# Reading the interface between a nanobody and a DUF6626 protein

Our target is a DUF6626 family protein from Rhodobacterales: MTLLQKTADKLIEHGLTENYRDFSRRYCKRTENYYYRQAYHNRDFSTGALLNCIVTIRRANSHYDRFATIFETEIDELGKLEMELSTELGSGPIDFRPAA

Our starting binder is a nanobody: QVQLQESGGGLVQPGGSLRLSCAASGSISRLTYMGWYRQAPGKQREPVAISMRDGRKKYAEPVKGRFTISRDNAQNKVYLQMNSLKPEDTAVYYCWLINFRYFYESWGQGTQVTVSS

A model of the two together, with the target as the first chain:
């Protein structure tokens, strides 16, 4: 399972994105077909999409944090996901690509 | 932004029941969560219940088994059925929503619930 798929599925589970097309647009800052295109080619996040997703997850998690009494589990799981994505960003080759 | 209006508060004896309603003005997206907070005198506002868009429901521990949240998406309403009320449930109850599409929250003006003792 790619990080792209794991991330999209987790965000859908928590109701932070409606579907893979919404995930592609709002989290990856790509066209709505980005997820399906990457999945079809057996590819994970591009560096740009990964960075955009991390930033957007941080914003979403800050909304959960204000309701921590109810959302403690979700905050912890999203924090772990953000850390996993940040680790992947730092471990890959340096590659700058403008958004498509 | 969406405006919220609560109703259904009042005075009730311990062990009694009340049903709170919250009406939302304007369109509610599928990325909108609705729920209830409460604030007792001299205390900070605390969460009570939330209705998730996928049908999941979460409750604060002091109200589990006694309170039930429900949602009517067609009418843009959320309800809180409060059973087995205790004096410690006395508070102003606020409807609230959170919108993860535009990352904002909205609050109602509150409705007083008093459990007499």
């Amino acid at each position: 399972m790619t990080l792209l798929q794991k991330t999209a599925d987790k965000l859908i589970e928590h109701g932070l994105t409606e579907n893979y097309r919404d995930f592609s647009r709002r989290y990856c800052k790509r066209t709505e077909n980005y997820y399906y295109r990457q999945a079809y080619h057996n590819r994970d996040f591009s560096t740009g999409a990964l960075l955009n997703c991390i930033v957007t997850i941080r914003r979403a998690n800050s909304h959960y944090d204000r309701f921590a009494t109810i959302f403690e589990t979700e905050i912890d799981e999203l924090g772990k996901l953000e850390m996993e994505l940040s680790t992947e960003l730092g471990s890959g080759p340096i590659d700058f690509r403008p958004a498509a | 932004q969406v405006q919220l209006q609560e109703s259904g508060g009042g005075l009730v004896q311990p062990g009694g029941s009340l049903r709170l309603s919250c009406a939302a003005s304007g369109s509610i997206s599928r990325l909108t969560y609705m729920g209830w907070y409460r604030q007792a005198p001299g205390k900070q506002r605390e969460p009570v219940a939330i209705s998730m868009r996928d049908g999941r429901k979460k409750y604060a521990e002091p109200v589990k088994g006694r309170f039930t949240i429900s949602r009517d998406n067609a009418q843009n309403k959320v309800y809180l059925q409060m059973n087995s009320l205790k004096p410690e449930d006395t508070a102003v109850y606020y409807c609230w929503l959170i919108n993860f599409r535009y990352f904002y929250e909205s609050w109602g003006q509150g409705t007083q619930v008093t459990v007499s003792s």

Numbering runs sequentially along each chain, not by an antibody scheme. Every structure and every change in binding here is computed, not measured.

The site spans helices and loops. The nanobody's CDR1 lies along target residues His14 to Glu18, CDR2 reaches the target's Glu13, Ile70, Phe71 and Glu74, and CDR3 rests against its Leu16, Arg59, Ala60, His63, Tyr64 and Phe67. Each design is built from the best design so far and compared with it.

## Around the target's Gly15 and Arg26

We begin with arginine 53 to leucine and tyrosine 104 to tryptophan, which our model estimates diminish binding. Binder Arg53 lies against the target's Gly15, while binder Tyr104 only grazes the target's His63. The variant has no reliable pose, so contacts cannot tell us which substitution matters.

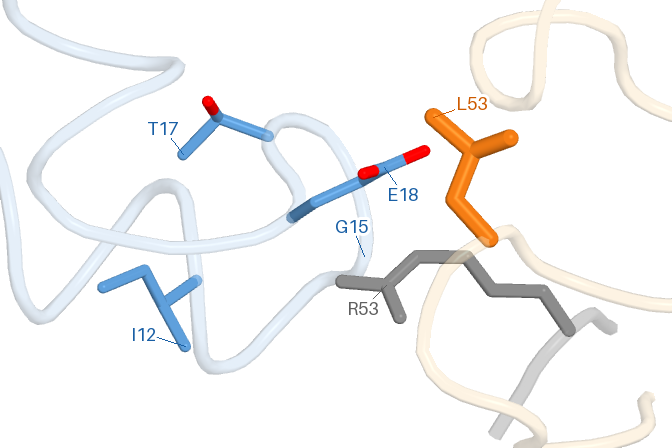
Arginine 53 to leucine near target Gly15, Thr17 and Glu18, with the old side chain gray, the new one orange and the target's residues blue. Throughout, dashed lines are the polar contacts of just the one model drawn; the text counts only contacts that most of the models share.

Next, leucine 31 to tyrosine with glutamine replacing phenylalanine 100 is predicted to harm binding. Binder Leu31 covers target Leu16, Thr17 and Glu18, and binder Phe100 nestles against target Leu16, His63 and Tyr64. No dependable complex emerges, perhaps because two nonpolar contacts become more polar at once.

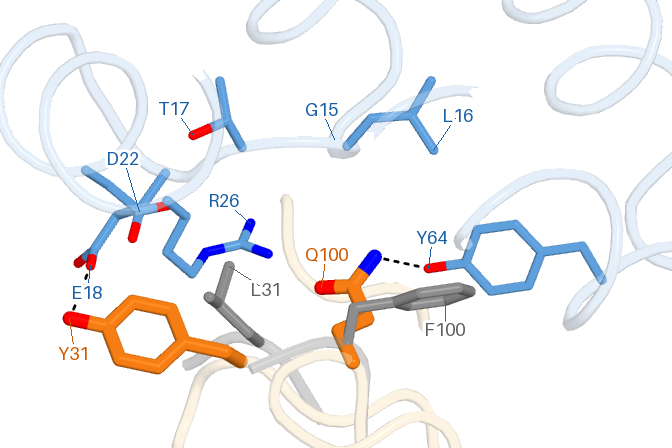
Leucine 31 to tyrosine and phenylalanine 100 to glutamine, near target Leu16, Glu18 and Tyr64.

Now we evaluate arginine 53 to lysine, aspartate 54 to arginine and arginine 101 to tyrosine, and the result is a predicted tighter binder. Binder Lys53 keeps the contact with target Gly15, and binder Arg54 finds no lasting partner. At 101, the arginine merely brushes the target's Arg26, whereas tyrosine packs against it. Replacing a like charge with an aromatic ring plausibly helps, though nothing isolates that effect. We keep all three.

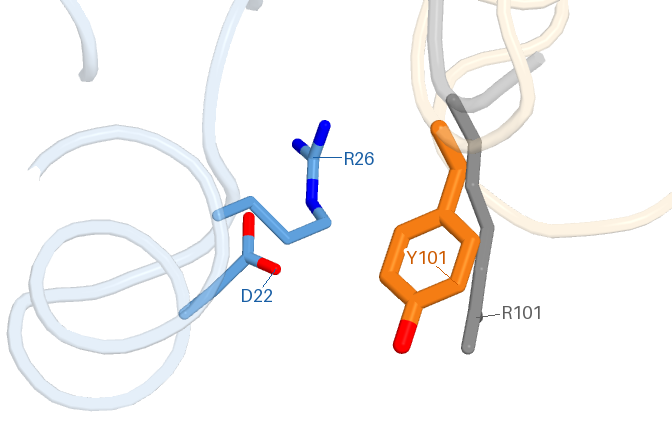
Arginine 101 to tyrosine, with target Asp22 and Arg26.

The binder with arginine 56 to isoleucine and tyrosine 101 to aspartate should bind far less avidly. Binder Arg56 has little contact with target Glu74 by now, but binder Tyr101 supplies the ring against target Arg26. Aspartate could pair with that arginine, yet it is short and might be repelled by target Asp22. The pose is too uncertain to check.

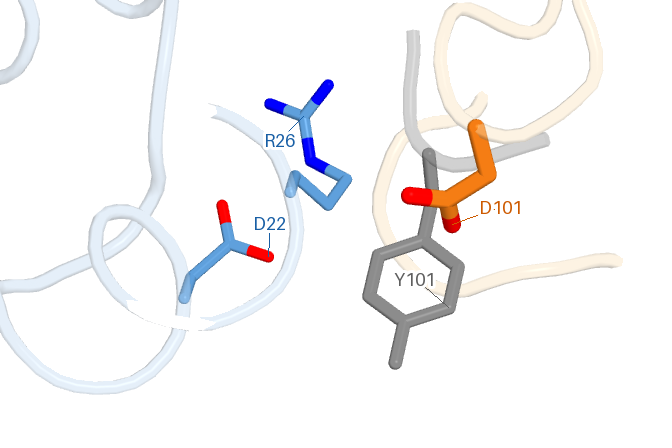
Tyrosine 101 to aspartate, with target Asp22 and Arg26.

With isoleucine 98 to tyrosine and tyrosine 101 to asparagine, much predicted affinity is lost. Binder Ile98 sits against the target's His63, where a ring may be too bulky, and asparagine removes the aromatic partner of target Arg26. Without a trustworthy pose, both explanations remain guesses.

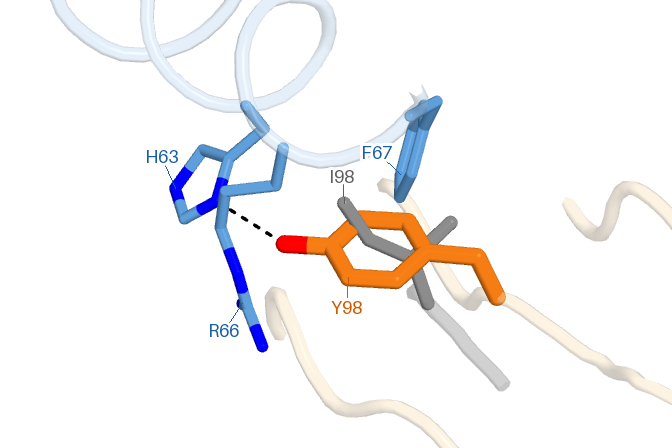
Isoleucine 98 to tyrosine, with target His63, Arg66 and Phe67.

## From the target's Glu74 to His63

For tyrosine 33 to phenylalanine and lysine 58 to arginine, our model estimates a boost in binding. Binder residue 33 trades a hydrogen bond to the backbone of target Gly15 for packing against target Phe71. Binder Arg58 retains the lysine's salt bridge to target Glu74 and hydrogen bonds to the backbone of target Ile70, as arginine's broad, donor-rich tip allows. Binder Arg56 also gains a bond to the backbone of target Glu13. Both substitutions stay.

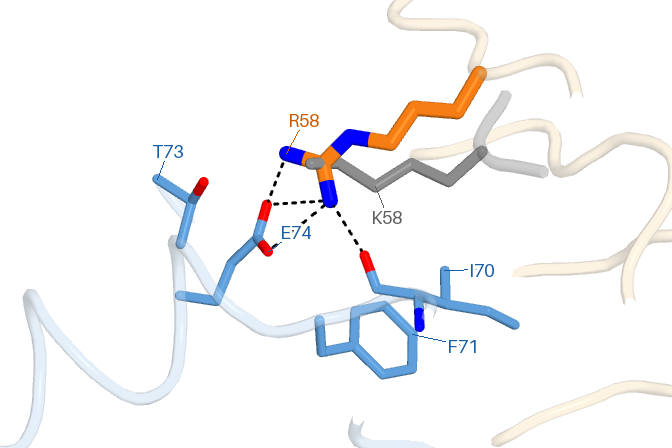
Lysine 58 to arginine, with target Ile70, Phe71 and Glu74.

Changing threonine 32 to leucine and methionine 34 to valine is predicted to be very harmful. Neither original residue holds a steady contact with the target, and the variant cannot be placed with confidence. Contacts do not explain this, although the two may support the shape of CDR1.

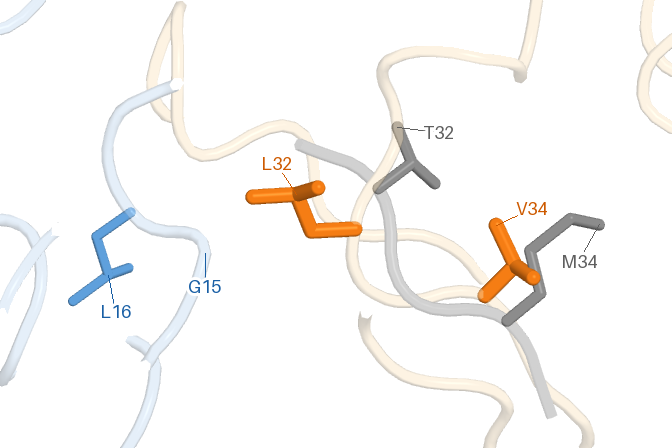
Threonine 32 to leucine and methionine 34 to valine, near target Gly15 and Leu16.

Here we test lysine 53 to alanine with glutamate 105 to lysine, and the modelled binder is far tighter. Binder Ala53 only skims target Glu13 to Gly15. Binder residue 105 gives up a salt bridge to target Arg66 and packing against target Phe67, settling against target His63 instead.

The neighbours rearrange too. Binder Tyr37 hydrogen bonds to target Asp65, binder Pro47 meets target Ala68, and binder Arg54 meets target Glu13. Meanwhile, binder Phe33 leaves target Phe71, binder Ile98 leaves target Phe67, and binder Arg58 loses its backbone bond. The pair may allow a better overall fit, even at the price of a salt bridge. We carry both forward.

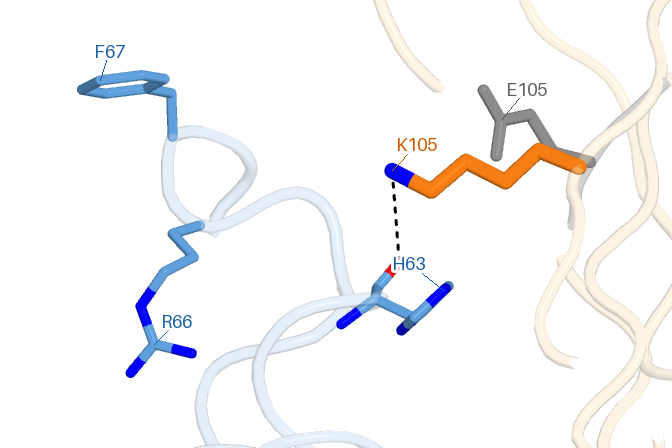
Glutamate 105 to lysine, with target His63, Arg66 and Phe67.

## The patch at the target's Leu16 and Tyr64, and its edges

The design with threonine 32 to leucine and phenylalanine 100 to glutamine should bind much less avidly. Binder Phe100 now packs against target Leu16, Ala60 and Tyr64, with its backbone hydrogen bonded to target Arg26. Glutamine is a poor chemical match for that patch, but the pose is unresolved and Leu32 may contribute.

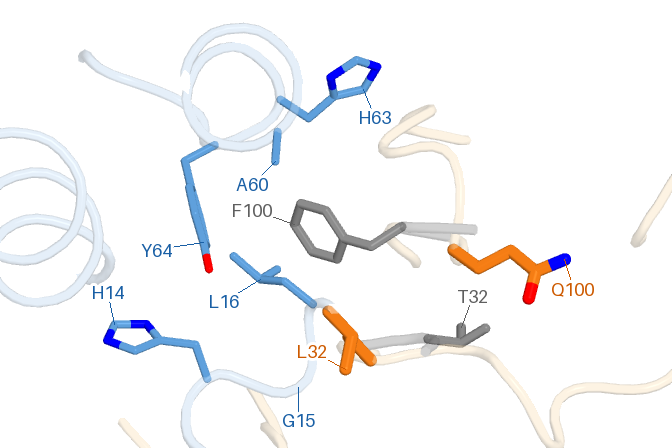
Threonine 32 to leucine and phenylalanine 100 to glutamine, laid onto the earlier design's pose, near target Leu16, Ala60 and Tyr64.

As a result of isoleucine 98 to proline and phenylalanine 100 to glutamine, computed affinity falls sharply. Both replace hydrophobic contacts, with target His63 and the Leu16 patch respectively, and proline may also distort CDR3. No reliable structure is available to confirm this.

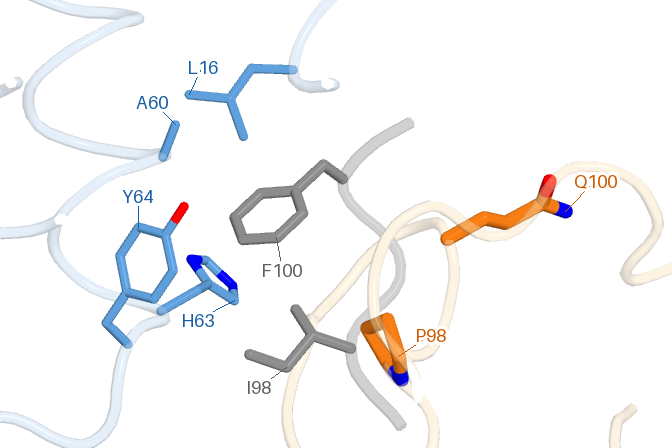
Isoleucine 98 to proline and phenylalanine 100 to glutamine, laid onto the earlier design's pose, near target Leu16, His63 and Tyr64.

Our model estimates that threonine 32 to leucine with alanine 53 to lysine greatly diminishes binding. Binder Leu32 makes no stable contact, while binder Lys53 forms a salt bridge to target Glu18 that alanine cannot. The contacts do not explain the loss, so an added ion pair is no guarantee of improvement.

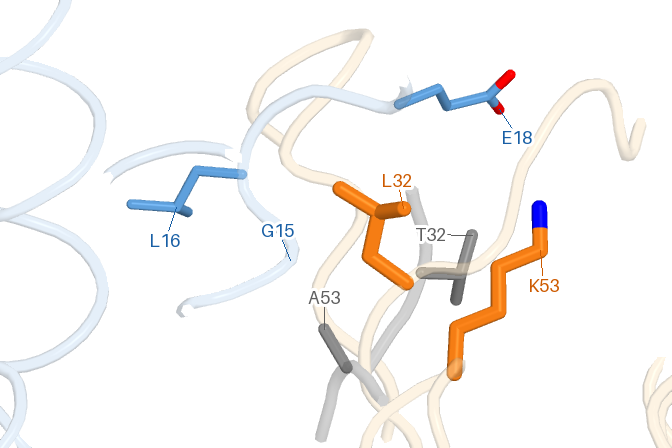
Threonine 32 to leucine and alanine 53 to lysine, with the old binder laid onto the new pose, near target Gly15, Leu16 and Glu18.

Together, arginine 30 to leucine, tyrosine 59 to serine and phenylalanine 100 to valine are predicted to do severe harm. Leucine cannot keep binder Arg30's salt bridge to target Glu18, and valine probably underfills the space of the Phe100 ring. Binder Tyr59 hardly reaches target Ile70. The variant's placement is uncertain, and we cannot separate the three.

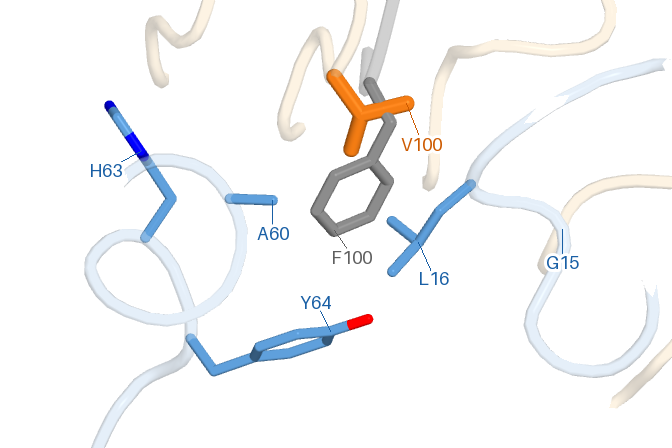
Phenylalanine 100 to valine, with target Leu16, Ala60, His63 and Tyr64.

We then evaluate isoleucine 98 to proline, phenylalanine 100 to glutamine and tyrosine 104 to glutamate, giving a far looser predicted binder. Binder Tyr104 is only marginally in contact with target His63. The other two substitutions already fare badly together, and adding glutamate does not restore a credible pose.

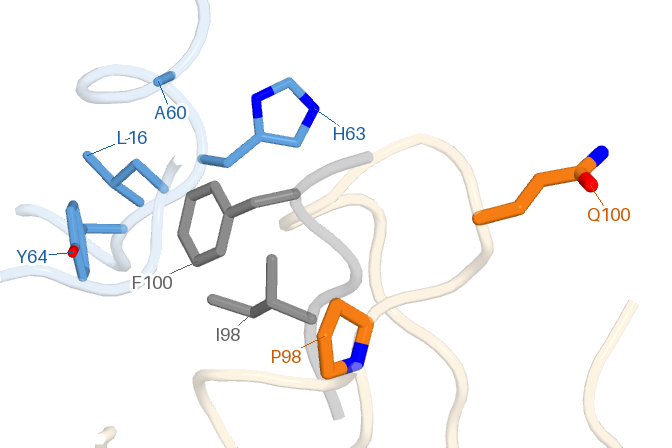
Isoleucine 98 to proline and phenylalanine 100 to glutamine, laid onto the earlier design's pose, near target Ala60, His63 and Tyr64.

The binder with threonine 32 to leucine, alanine 53 to lysine and asparagine 99 to aspartate should bind far less avidly. Binder residues 32 and 99 stay out of steady contact, and binder Lys53 rests on target Gly15. Binder Arg54 swaps packing against target Glu13 for a bond to the backbone of target Ile12. These modest changes do not account for the large drop.

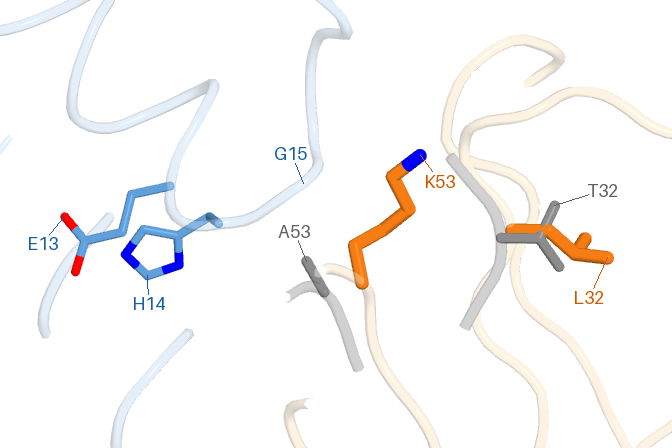
Threonine 32 to leucine and alanine 53 to lysine, near target Glu13, His14 and Gly15.

With phenylalanine 100 to glutamine and lysine 105 to threonine, predicted affinity is lost, though less drastically. Binder Gln100 still touches target Leu16 and Tyr64, even hydrogen bonding to the latter, but loses target Ala60 and Arg26. Binder Thr105 lies against target Phe67 instead of His63. The binder also lets go of target Asp65 and Ala68 and regains some older contacts, suggesting a drift toward its earlier fit.

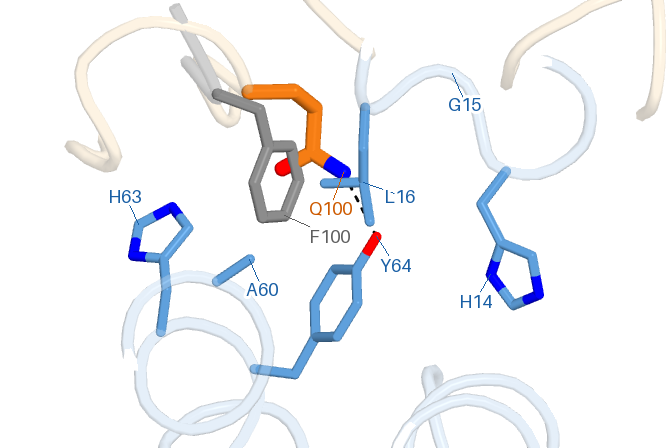
Phenylalanine 100 to glutamine, with target Leu16, Ala60, His63 and Tyr64.

For threonine 32 to leucine, isoleucine 98 to proline and tyrosine 102 to threonine, our model estimates much weaker binding. The pose shifts. Binder Leu32 now reaches target Thr17 and Arg26, but binder Leu31 loses its hold on target Leu16 to Glu18. Binder Pro98 loses target His63, and binder Thr102 lacks the tyrosine's faint touch on target Arg59. The new contacts apparently do not compensate.

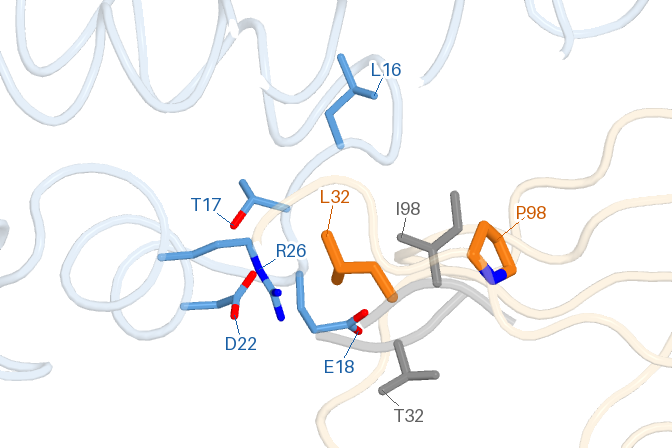
Threonine 32 to leucine and isoleucine 98 to proline, with the old binder laid onto the new pose, near target Leu16, Thr17 and Arg26.

Changing phenylalanine 33 to tyrosine and phenylalanine 100 to tyrosine is predicted to be very harmful. Both binder rings pack against target Tyr64, and the added hydroxyls leave no convincing pose. Since earlier designs accommodate Tyr33, suspicion falls on a crowded or buried hydroxyl at 100, but neither is tested alone.

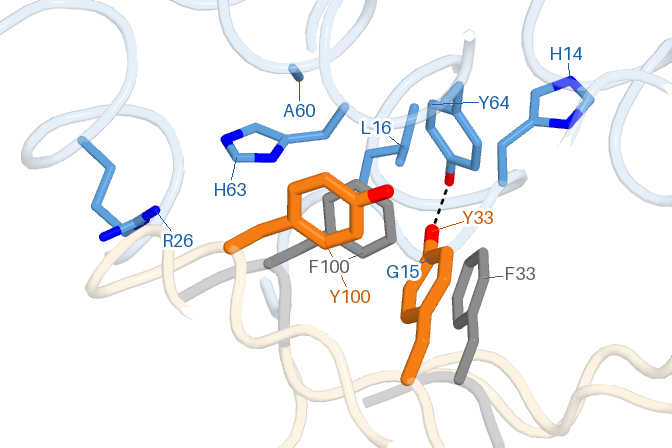
Phenylalanine 33 to tyrosine and phenylalanine 100 to tyrosine, near target Leu16, Ala60 and Tyr64.

## What this target wants

The best design overall is the one that introduces Ala53 and Lys105, and it also carries Phe33, Arg54, Arg58 and Tyr101. It has a confidently modelled interface and is predicted to bind far better than the start: QVQLQESGGGLVQPGGSLRLSCAASGSISRLTFMGWYRQAPGKQREPVAISMARGRKRYAEPVKGRFTISRDNAQNKVYLQMNSLKPEDTAVYYCWLINFYYFYKSWGQGTQVTVSS

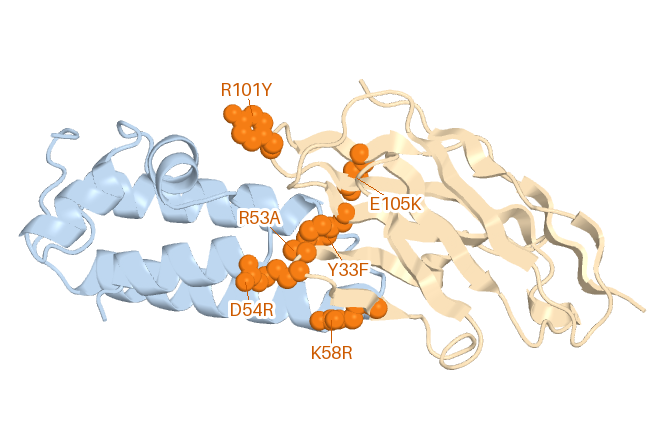
The final complex, with the target pale blue, the binder pale orange and side chains that differ from the start as orange spheres.

The predictions favor a nonpolar core: binder Phe100 against target Leu16, Ala60 and Tyr64, binder Ile98 and Phe103 against target His63, and binder Leu31 and Phe33 alongside. Binder Ile50, Met52 and Trp96 cover target Phe71. At the edges, they favor binder arginines at 30 and 58 for target Glu18 and Glu74, and at 54 and 56 for target Glu13. An aromatic at binder position 101 suits target Arg26, and a small residue at 53 goes well with lysine at 105.

The predictions disfavor leucine at binder position 32, proline or tyrosine at 98, short polar residues at 101, and glutamine, valine or tyrosine at 100. Every substitution comes with others, so these preferences are inferences from combinations.